# Mutating a minibinder against a NIPSNAP protein

The target was a NIPSNAP protein from Burkholderiales, possibly one domain of it.

Target sequence: MAIYELRTYSVVVGKMGEVTELYKSLGWPALAKHPQKLVGYFTGDIGAINEIIHLWKFDDDADRRSFWNGVFGDDQFMAFAKQLRPLLKHQENKLMLAAPWGPHP

Starting binder: DRAILAAFERRARSLLDQLDALSGSASPESRERVARSAHWLSDLFAGGKGASKAYSLLADDDDDDNEFGMAFRIRHSRQLVQNLERILADRRR

Computed backbone of the complex, before any changes:
Amino acid sequence: MAIYELRTYSVVVGKMGEVTELYKSLGWPALAKHPQKLVGYFTGDIGAINEIIHLWKFDDDADRRSFWNGVFGDDQFMAFAKQLRPLLKHQENKLMLAAPWGPHP
Amino acid sequence: DRAILAAFERRARSLLDQLDALSGSASPESRERVARSAHWLSDLFAGGKGASKAYSLLADDDDDDNEFGMAFRIRHSRQLVQNLERILADRRR
Repeated sequence: MAIYELRTYSVVVGKMGEVTELYKSLGWPALAKHPQKLVGYFTGDIGAINEIIHLWKFDDDADRRSFWNGVFGDDQFMAFAKQLRPLLKHQENKLMLAAPWGPHP
Repeated sequence: DRAILAAFERRARSLLDQLDALSGSASPESRERVARSAHWLSDLFAGGKGASKAYSLLADDDDDDNEFGMAFRIRHSRQLVQNLERILADRRR
């Protein structure tokens, strides 16, 4: 059964511009090398505005663990992660299943 | 903070053991949820190494005691314990 992972990163006030440039220059180029499991990346607009929000879809828990082991084993990605870390103040991860109603990605 | 984290780890593992003892009557879906929960717990408590890499961008710091990584692990392990307690209560009905 497919599982979904929602990741919400709260960015230090005043650092959204720097985080945005870091994702564009280093983060996305590194992520794009890996299997395409991403549903979408989003940034906060109204409400909690200093956030990066991204949703992933995996075939099962083994697929999820394999994917992240691949990404976190990638030196290019880890170089990005090291630069990103001090710009974040909070991280929340949630595993989810598709609801048994309505459409889902 | 290490003592708090260790307490959540011990409680979660105790709950998983009790759930395993009751797994024979559980639905396949409920057993899969517990298996994912066990993997989640294992990853939270890998000391910021492979498992933390899989779940937390910041838990891969060479400084295992960094405040961000500790807060992340405490929060998620507390939530996991609450989830496991609910599942156990349901199985004991």

All structures and outcomes here were computed rather than measured, so real binding may differ.

## Round 1

Binder arginine 36 was changed to asparagine, phenylalanine 72 to leucine and arginine 75 to tyrosine. Arg36 had rested against target Ile3 and Asp61, and Phe72 against target Gln91 and Asn93. Arg75 had hydrogen-bonded to target His90 and Gln91 and formed a salt bridge with Glu92.

Predicted binding was far weaker, and the starting design remained the running best. The model could not place the variant reliably, leaving the cause open.

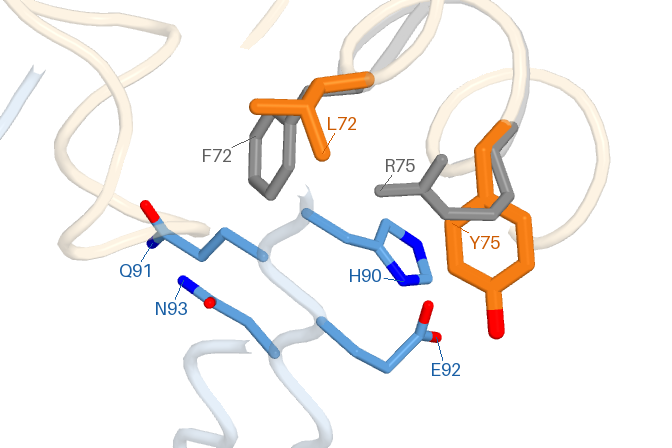
Arginine 75 to tyrosine and phenylalanine 72 to leucine, overlaid on the earlier pose near target His90 to Asn93, with old side chains gray, new ones orange and target residues blue. Throughout, dashed lines are the polar contacts of just the one model drawn; a bond that most other predictions lack is treated as absent in the text.

## Round 2

Binder arginine 36 became lysine, aspartate 61 asparagine and asparagine 66 glutamine. Besides Arg36, only Asn66 had reached the target, grazing its Arg85.

The variant was much less likely to bind, by the model. Although each swap was conservative, no dependable pose emerged to explain the loss.

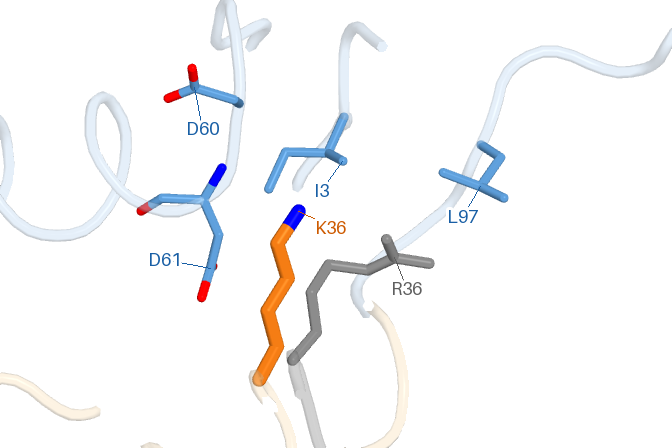
Arginine 36 to lysine, overlaid on the earlier pose near target Ile3 and Asp61.

## Round 3

The binder mutations were aspartate 43 to glutamate, leucine 57 to phenylalanine and histidine 76 to isoleucine. Asp43 had paired with target Arg65, and His76 had contacted target Glu92 and Asn93. Leu57 had occupied a hydrophobic pocket of target Tyr9, Phe72, Phe77 and Ala81.

Predicted affinity fell steeply. The pose was uncertain, but a phenyl ring may have been too bulky for the pocket.

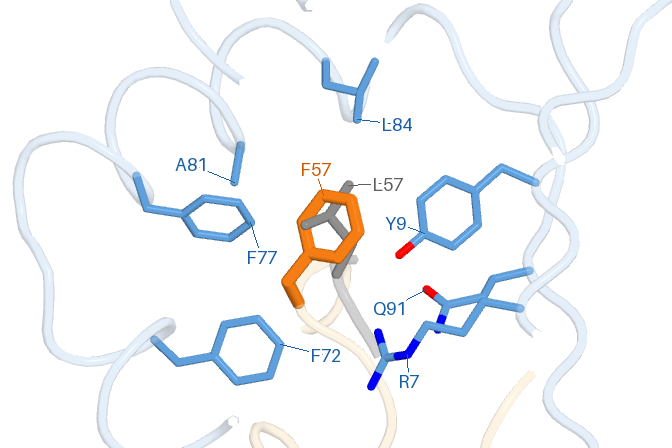
Leucine 57 to phenylalanine among target Tyr9, Phe72 and Phe77.

## Round 4

Binder leucine 57, the pocket residue, became isoleucine, aspartate 61 glutamate and asparagine 66 tyrosine. The latter two loop residues had made little or no target contact.

Predicted binding was greatly reduced. Without a trustworthy pose, the mutations' effects could not be separated.

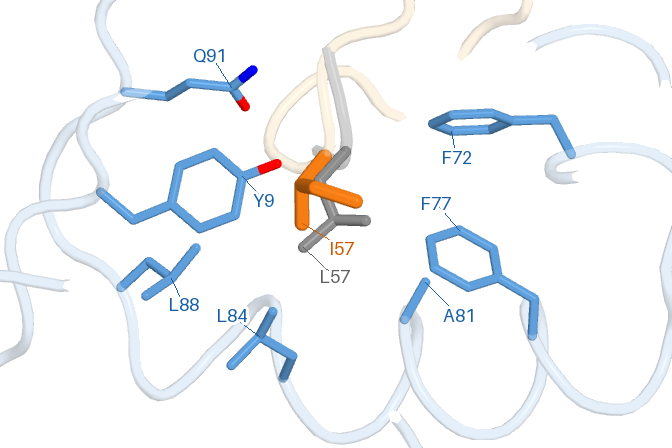
Leucine 57 to isoleucine among target Tyr9, Phe77 and Leu84.

## Round 5

Binder histidine 39 was changed to aspartate, lysine 53 to asparagine and glutamine 79 to tyrosine. His39 had hydrogen-bonded to target Asp61 and Gln79 to target Glu92, while Lys53 had lain against target Phe72.

The modelled interface deteriorated. Tyr79 kept the hydrogen bond, but Asn53 lost contact, and Asp39 put a negative charge beside target Asp61, where repulsion probably contributed.

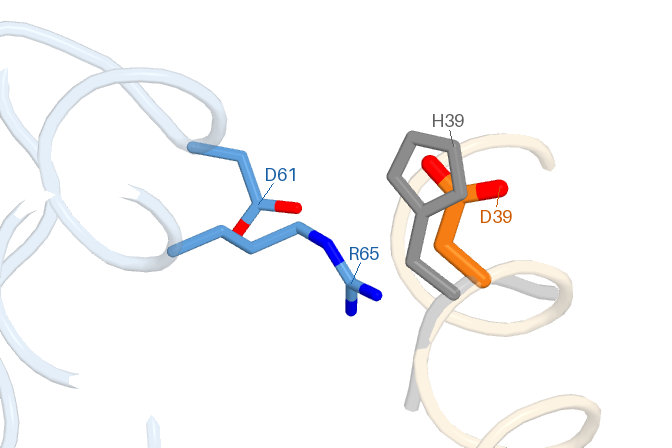
Histidine 39 to aspartate near target Asp61 and Arg65.

## Round 6

Binder serine 30 became glutamine, leucine 57 isoleucine and phenylalanine 68 lysine. Ser30 had made no steady contact, Leu57 had sat in the pocket, and Phe68 had covered the target strand from Lys89 to Gln91.

Predicted binding was far stronger, and all three mutations entered the running best. Ile57 kept its pocket neighbours, reached target Leu84, Arg85 and Leu88, and added a backbone hydrogen bond to Arg85. Lys68 hydrogen-bonded to the target Leu88 backbone, while Gln30 stayed clear. Fuller pocket packing and the new bonds plausibly helped. Since Ile57 had also appeared in round 4, its companion mutations evidently mattered.

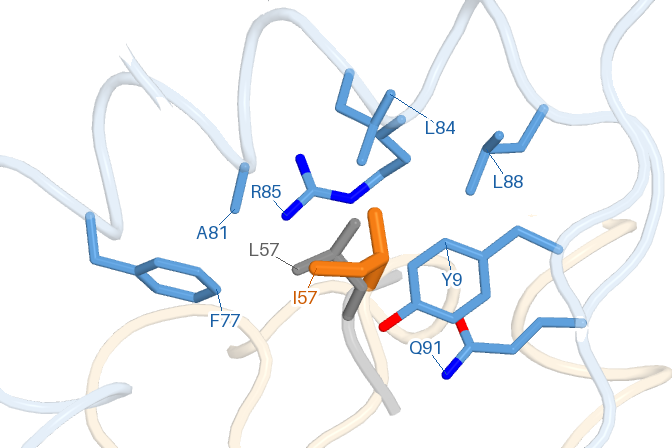
Leucine 57 to isoleucine among target Tyr9, Phe77, Leu84 and Leu88.

## Round 7

Binder leucine 58 was changed to arginine, asparagine 66 to aspartate and arginine 75 to asparagine. Leu58 had lain against target His90 and Gln91, Asn66 had been free, and Arg75 had bonded along target His90 to Glu92.

Predicted affinity fell sharply. Arg58 kept the strand contacts and Asp66 gained a salt bridge with target Arg85, but Asn75 held only Glu92. The shorter side chain probably could not span the same stretch of strand.

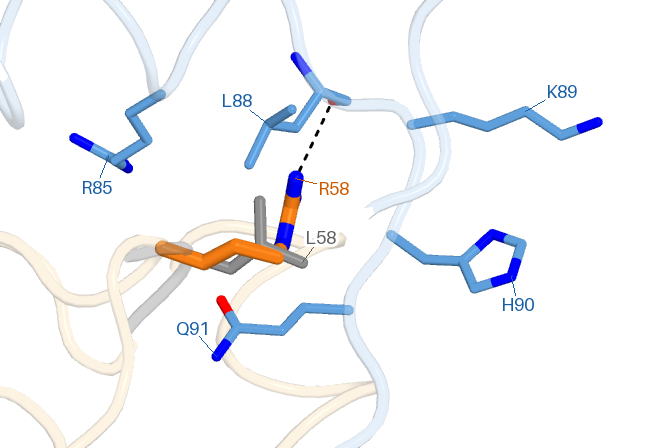
Leucine 58 to arginine near target Arg85, His90 and Gln91.

## Round 8

Binder histidine 39 became tyrosine, serine 56 proline and arginine 75 glutamate. All three had made hydrogen bonds: His39 to target Asp61, Ser56 to target Gln91, and Arg75 to the target strand.

The modelled interface deteriorated badly. Tyr39 still touched target Asp61 and Arg65 without bonding, Pro56 only brushed the surface, and Glu75 lost contact. The missing bonds, and a reversed charge near target Glu92, were likely causes.

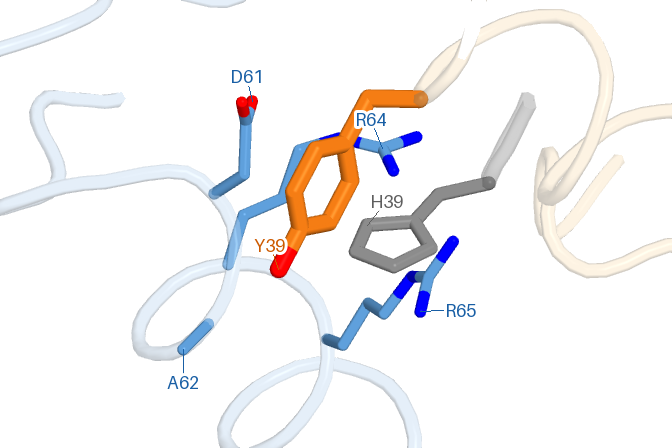
Histidine 39 to tyrosine near target Asp61 and Arg65.

## Round 9

The binder mutations were lysine 49 to arginine, serine 56 to histidine and isoleucine 57 to aspartate. Lys49 had made no steady contact, Ser56 had bonded to target Gln91, and Ile57 had filled the pocket.

Predicted binding was much weaker. The pose shifted, His56 lost the bond, and Asp57 contacted only target Gln91. Burying a carboxylate among hydrophobic residues is costly, which probably explained the vacated pocket.

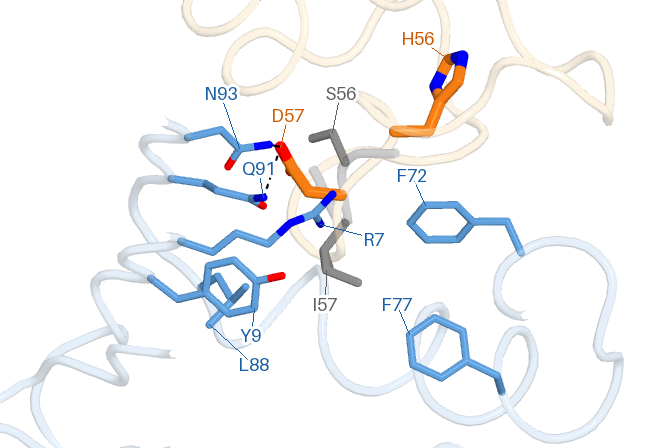
Isoleucine 57 to aspartate and serine 56 to histidine near target Tyr9, Phe72 and Gln91.

## Round 10

Binder histidine 39 became glutamate, isoleucine 57 phenylalanine and leucine 58 alanine. They had contacted, respectively, target Asp61 and Arg65, the pocket, and target His90 and Gln91.

By the model, binding became far less likely. No reliable pose was found, though an acid at 39 and a ring at 57 had each accompanied an earlier loss.

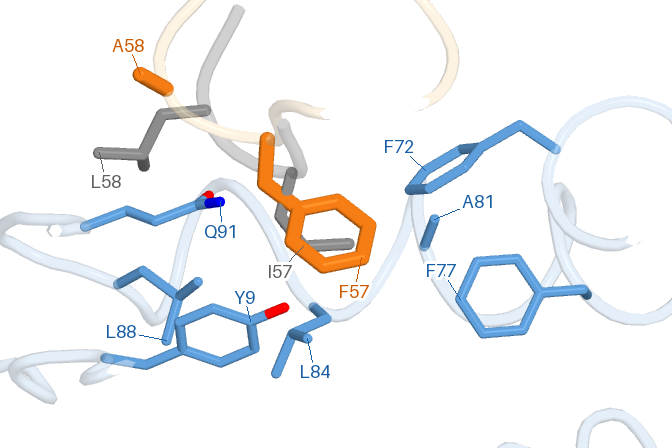
Isoleucine 57 to phenylalanine and leucine 58 to alanine near target Tyr9, Phe77 and Leu88.

## Round 11

Binder phenylalanine 8 was changed to histidine, tryptophan 40 to isoleucine and leucine 58 to phenylalanine. Phe8 had been outside the interface, Trp40 had touched target Arg64, Asn93 and Leu95, and Leu58 target His90 and Gln91.

Predicted binding was essentially unchanged, and the running best stood. Ile40 retained only Leu95, whereas Phe58 additionally reached target Arg85 and Leu88. Gains and losses may have cancelled.

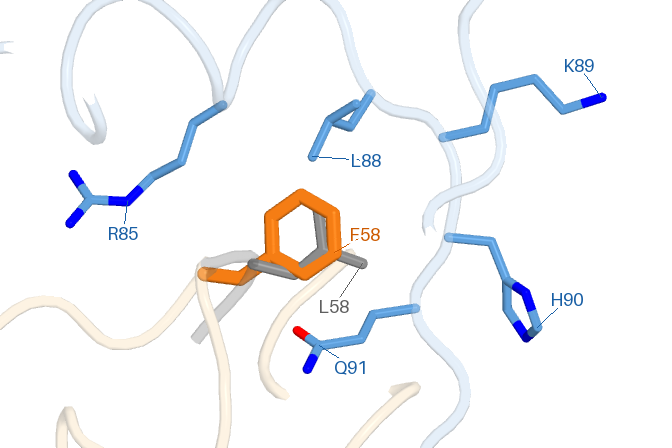
Leucine 58 to phenylalanine near target Arg85, Leu88 and His90.

## Round 12

Binder alanine 54 became isoleucine, leucine 58 valine and histidine 76 arginine. Ala54 and His76 had both hydrogen-bonded to target Asn93, His76 had also touched Glu92, and Leu58 had lain along the same strand.

Predicted affinity dropped a long way. Ile54 lost contact, Val58 traded target His90 for Leu88, and Arg76 kept Asn93 but left Glu92. The branched side chain at 54 may have disturbed the loop.

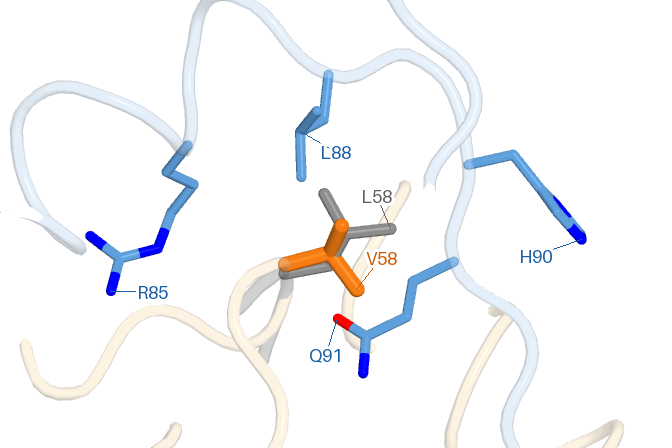
Leucine 58 to valine near target Leu88, His90 and Gln91.

## Round 13

Binder aspartate 43 was changed to alanine, lysine 53 to arginine and alanine 59 to glutamine. Asp43 had formed salt bridges with target Arg64 and Arg65; the other two had made no steady contact.

Predicted binding was improved, and this variant became the running best. Arg53 lay against target Phe72 and hydrogen-bonded to its backbone, while Gln59 made a backbone hydrogen bond to target Arg85, as did binder Leu58 and Lys68. Ala43 lost the salt bridges, and Ile57 shed some packing. Firmer anchoring of the loop seemingly outweighed these losses.

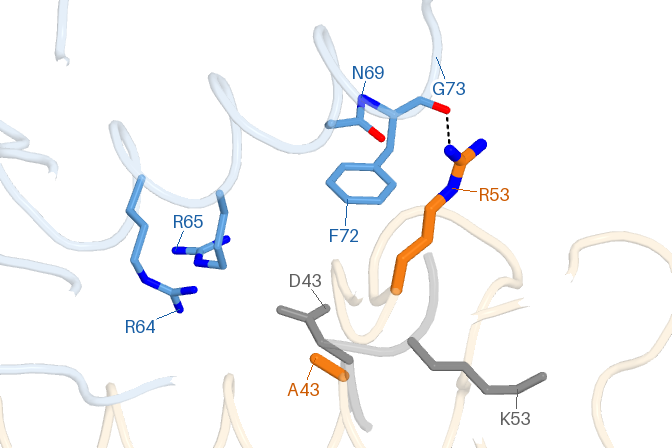
Lysine 53 to arginine and aspartate 43 to alanine near target Arg64, Arg65 and Phe72.

## Round 14

Binder leucine 58 became phenylalanine, aspartate 61 serine and glutamine 79 serine. Leu58 had contacted target Arg85, Leu88, His90 and Gln91; Asp61 and Gln79 had only skimmed target Met78 and Glu92, respectively.

Predicted binding was drastically reduced, and the pose became uncertain. Phe58 had been tolerated in round 11, which cast suspicion on the serines, although the background differed.

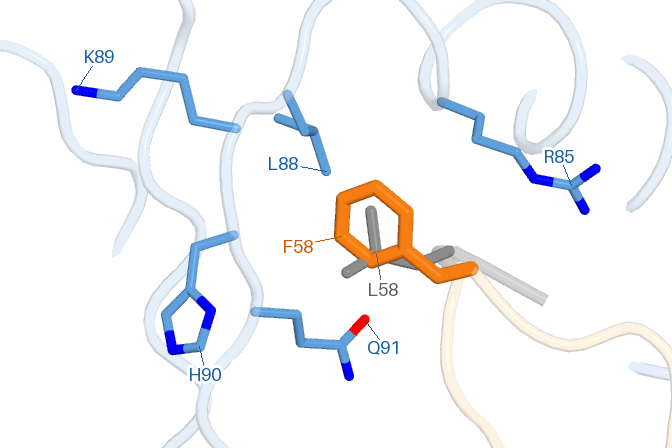
Leucine 58 to phenylalanine near target Arg85, Leu88 and Gln91.

## Round 15

The binder mutations were arginine 53 to glutamate, leucine 58 to alanine and glutamine 59 to proline. Arg53 had held target Phe72, and the other two had bonded to target Arg85.

The modelled interface deteriorated severely. All three positions lost steady contact. Glutamate cannot donate arginine's hydrogen bond, alanine offers little surface and proline restricts the backbone, so each may have loosened the loop.

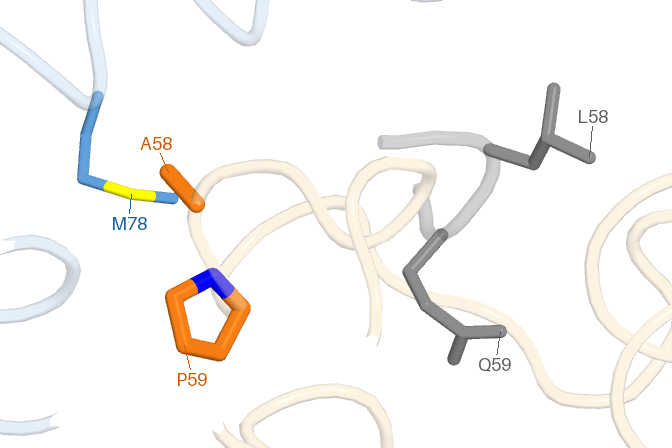
Leucine 58 to alanine and glutamine 59 to proline near target Met78, with the old binder overlaid on the new pose.

## Round 16

Binder leucine 58 became asparagine, lysine 68 asparagine and arginine 75 leucine. Leu58 had lain against target Leu88, His90 and Gln91. Lys68 had bonded to the target backbone at Arg85 and Leu88, and Arg75 at Gln91.

Predicted affinity fell heavily. Both asparagines made only glancing contact, and Leu75 merely touched target Glu92. The replacements probably lacked the reach or chemistry to sustain those contacts.

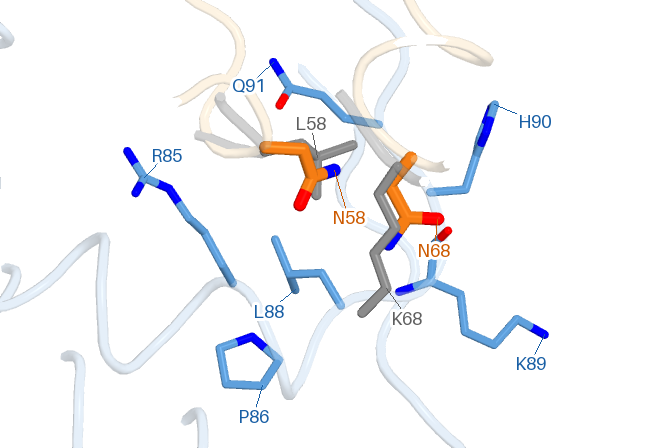
Leucine 58 to asparagine and lysine 68 to asparagine near target Arg85, Leu88 and Lys89.

## Round 17

Binder aspartate 61 was changed to glutamate, phenylalanine 72 to valine and arginine 75 to alanine. Asp61 had grazed target Met78, while the other two had covered target His90, Gln91 and Asn93.

Predicted binding was far weaker. The model settled on no pose, but trimming two large side chains plausibly left the strand uncovered.

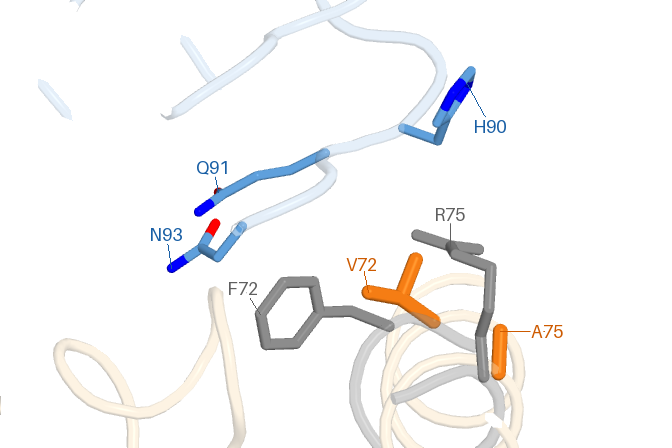
Arginine 75 to alanine and phenylalanine 72 to valine, overlaid on the earlier pose near target His90, Gln91 and Asn93.

## Round 18

Binder tyrosine 55 became glutamate, arginine 75 asparagine and histidine 76 serine. Tyr55 had nestled against target Trp68, Asn69 and Phe72, and the other two had gripped target His90 to Asn93.

The variant was less likely to bind, by the model. Glu55 gained a salt bridge with target Arg64 but approached target Glu5, while Asn75 and Ser76 lost contact. Lost packing and like-charge repulsion probably outweighed the new pairing.

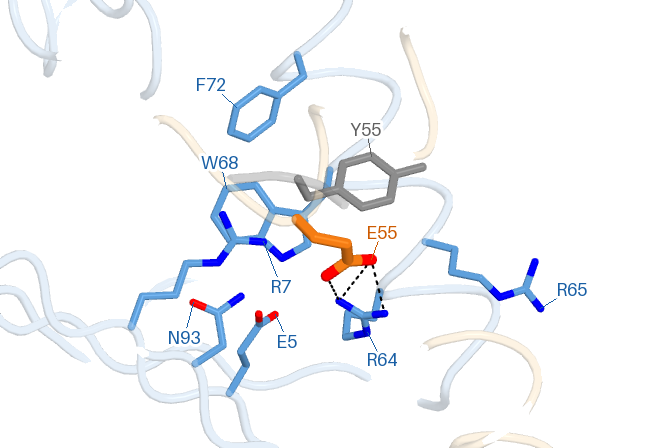
Tyrosine 55 to glutamate near target Glu5, Arg64 and Trp68.

## The best design

The round 13 variant was best overall, with a confidently modelled interface and far stronger predicted binding than the start. It carried serine 30 to glutamine, aspartate 43 to alanine, lysine 53 to arginine, leucine 57 to isoleucine, alanine 59 to glutamine and phenylalanine 68 to lysine.

Final binder: DRAILAAFERRARSLLDQLDALSGSASPEQRERVARSAHWLSALFAGGKGASRAYSILQDDDDDDNEKGMAFRIRHSRQLVQNLERILADRRR

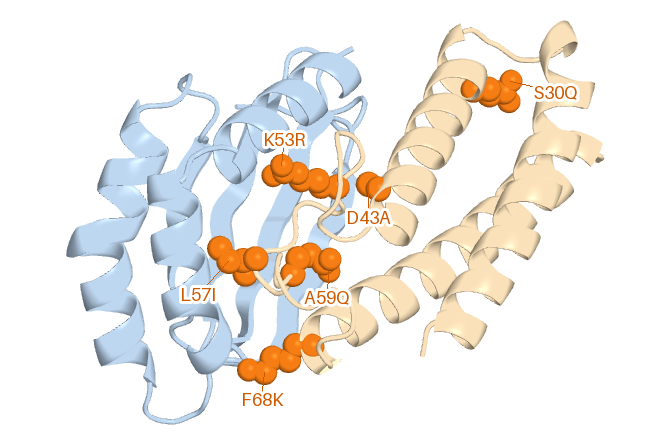
The final complex, with the target pale blue, the binder pale orange and mutated side chains as orange spheres.

## What the predictions favored

Mutations always came in groups, so these preferences were inferred. The predictions favored a binder loop anchored by an aliphatic residue at 57, isoleucine in the best design, in the pocket of target Tyr9, Phe77, Ala81 and Leu84. Around it they favored Arg53 and Tyr55 against target Phe72, a small Ala54, Ser56 bonded to target Gln91, a sizeable hydrophobic residue at 58, and backbone hydrogen bonds to target Arg85.

On the binder helices, they favored long, positive Lys68 and Arg75 reaching the target backbone, Phe72 and His76 covering the target's Gln91 to Asn93, and His39 bonding to target Asp61. The salt bridges from binder position 43 appeared dispensable.

They disfavored acids at binder positions 39, 55 and 57, phenylalanine at 57, small residues at 58, and every replacement tried for Arg75. Every variant that changed binder Asp61 also lost a reliable pose, which its sparse target contacts did not explain.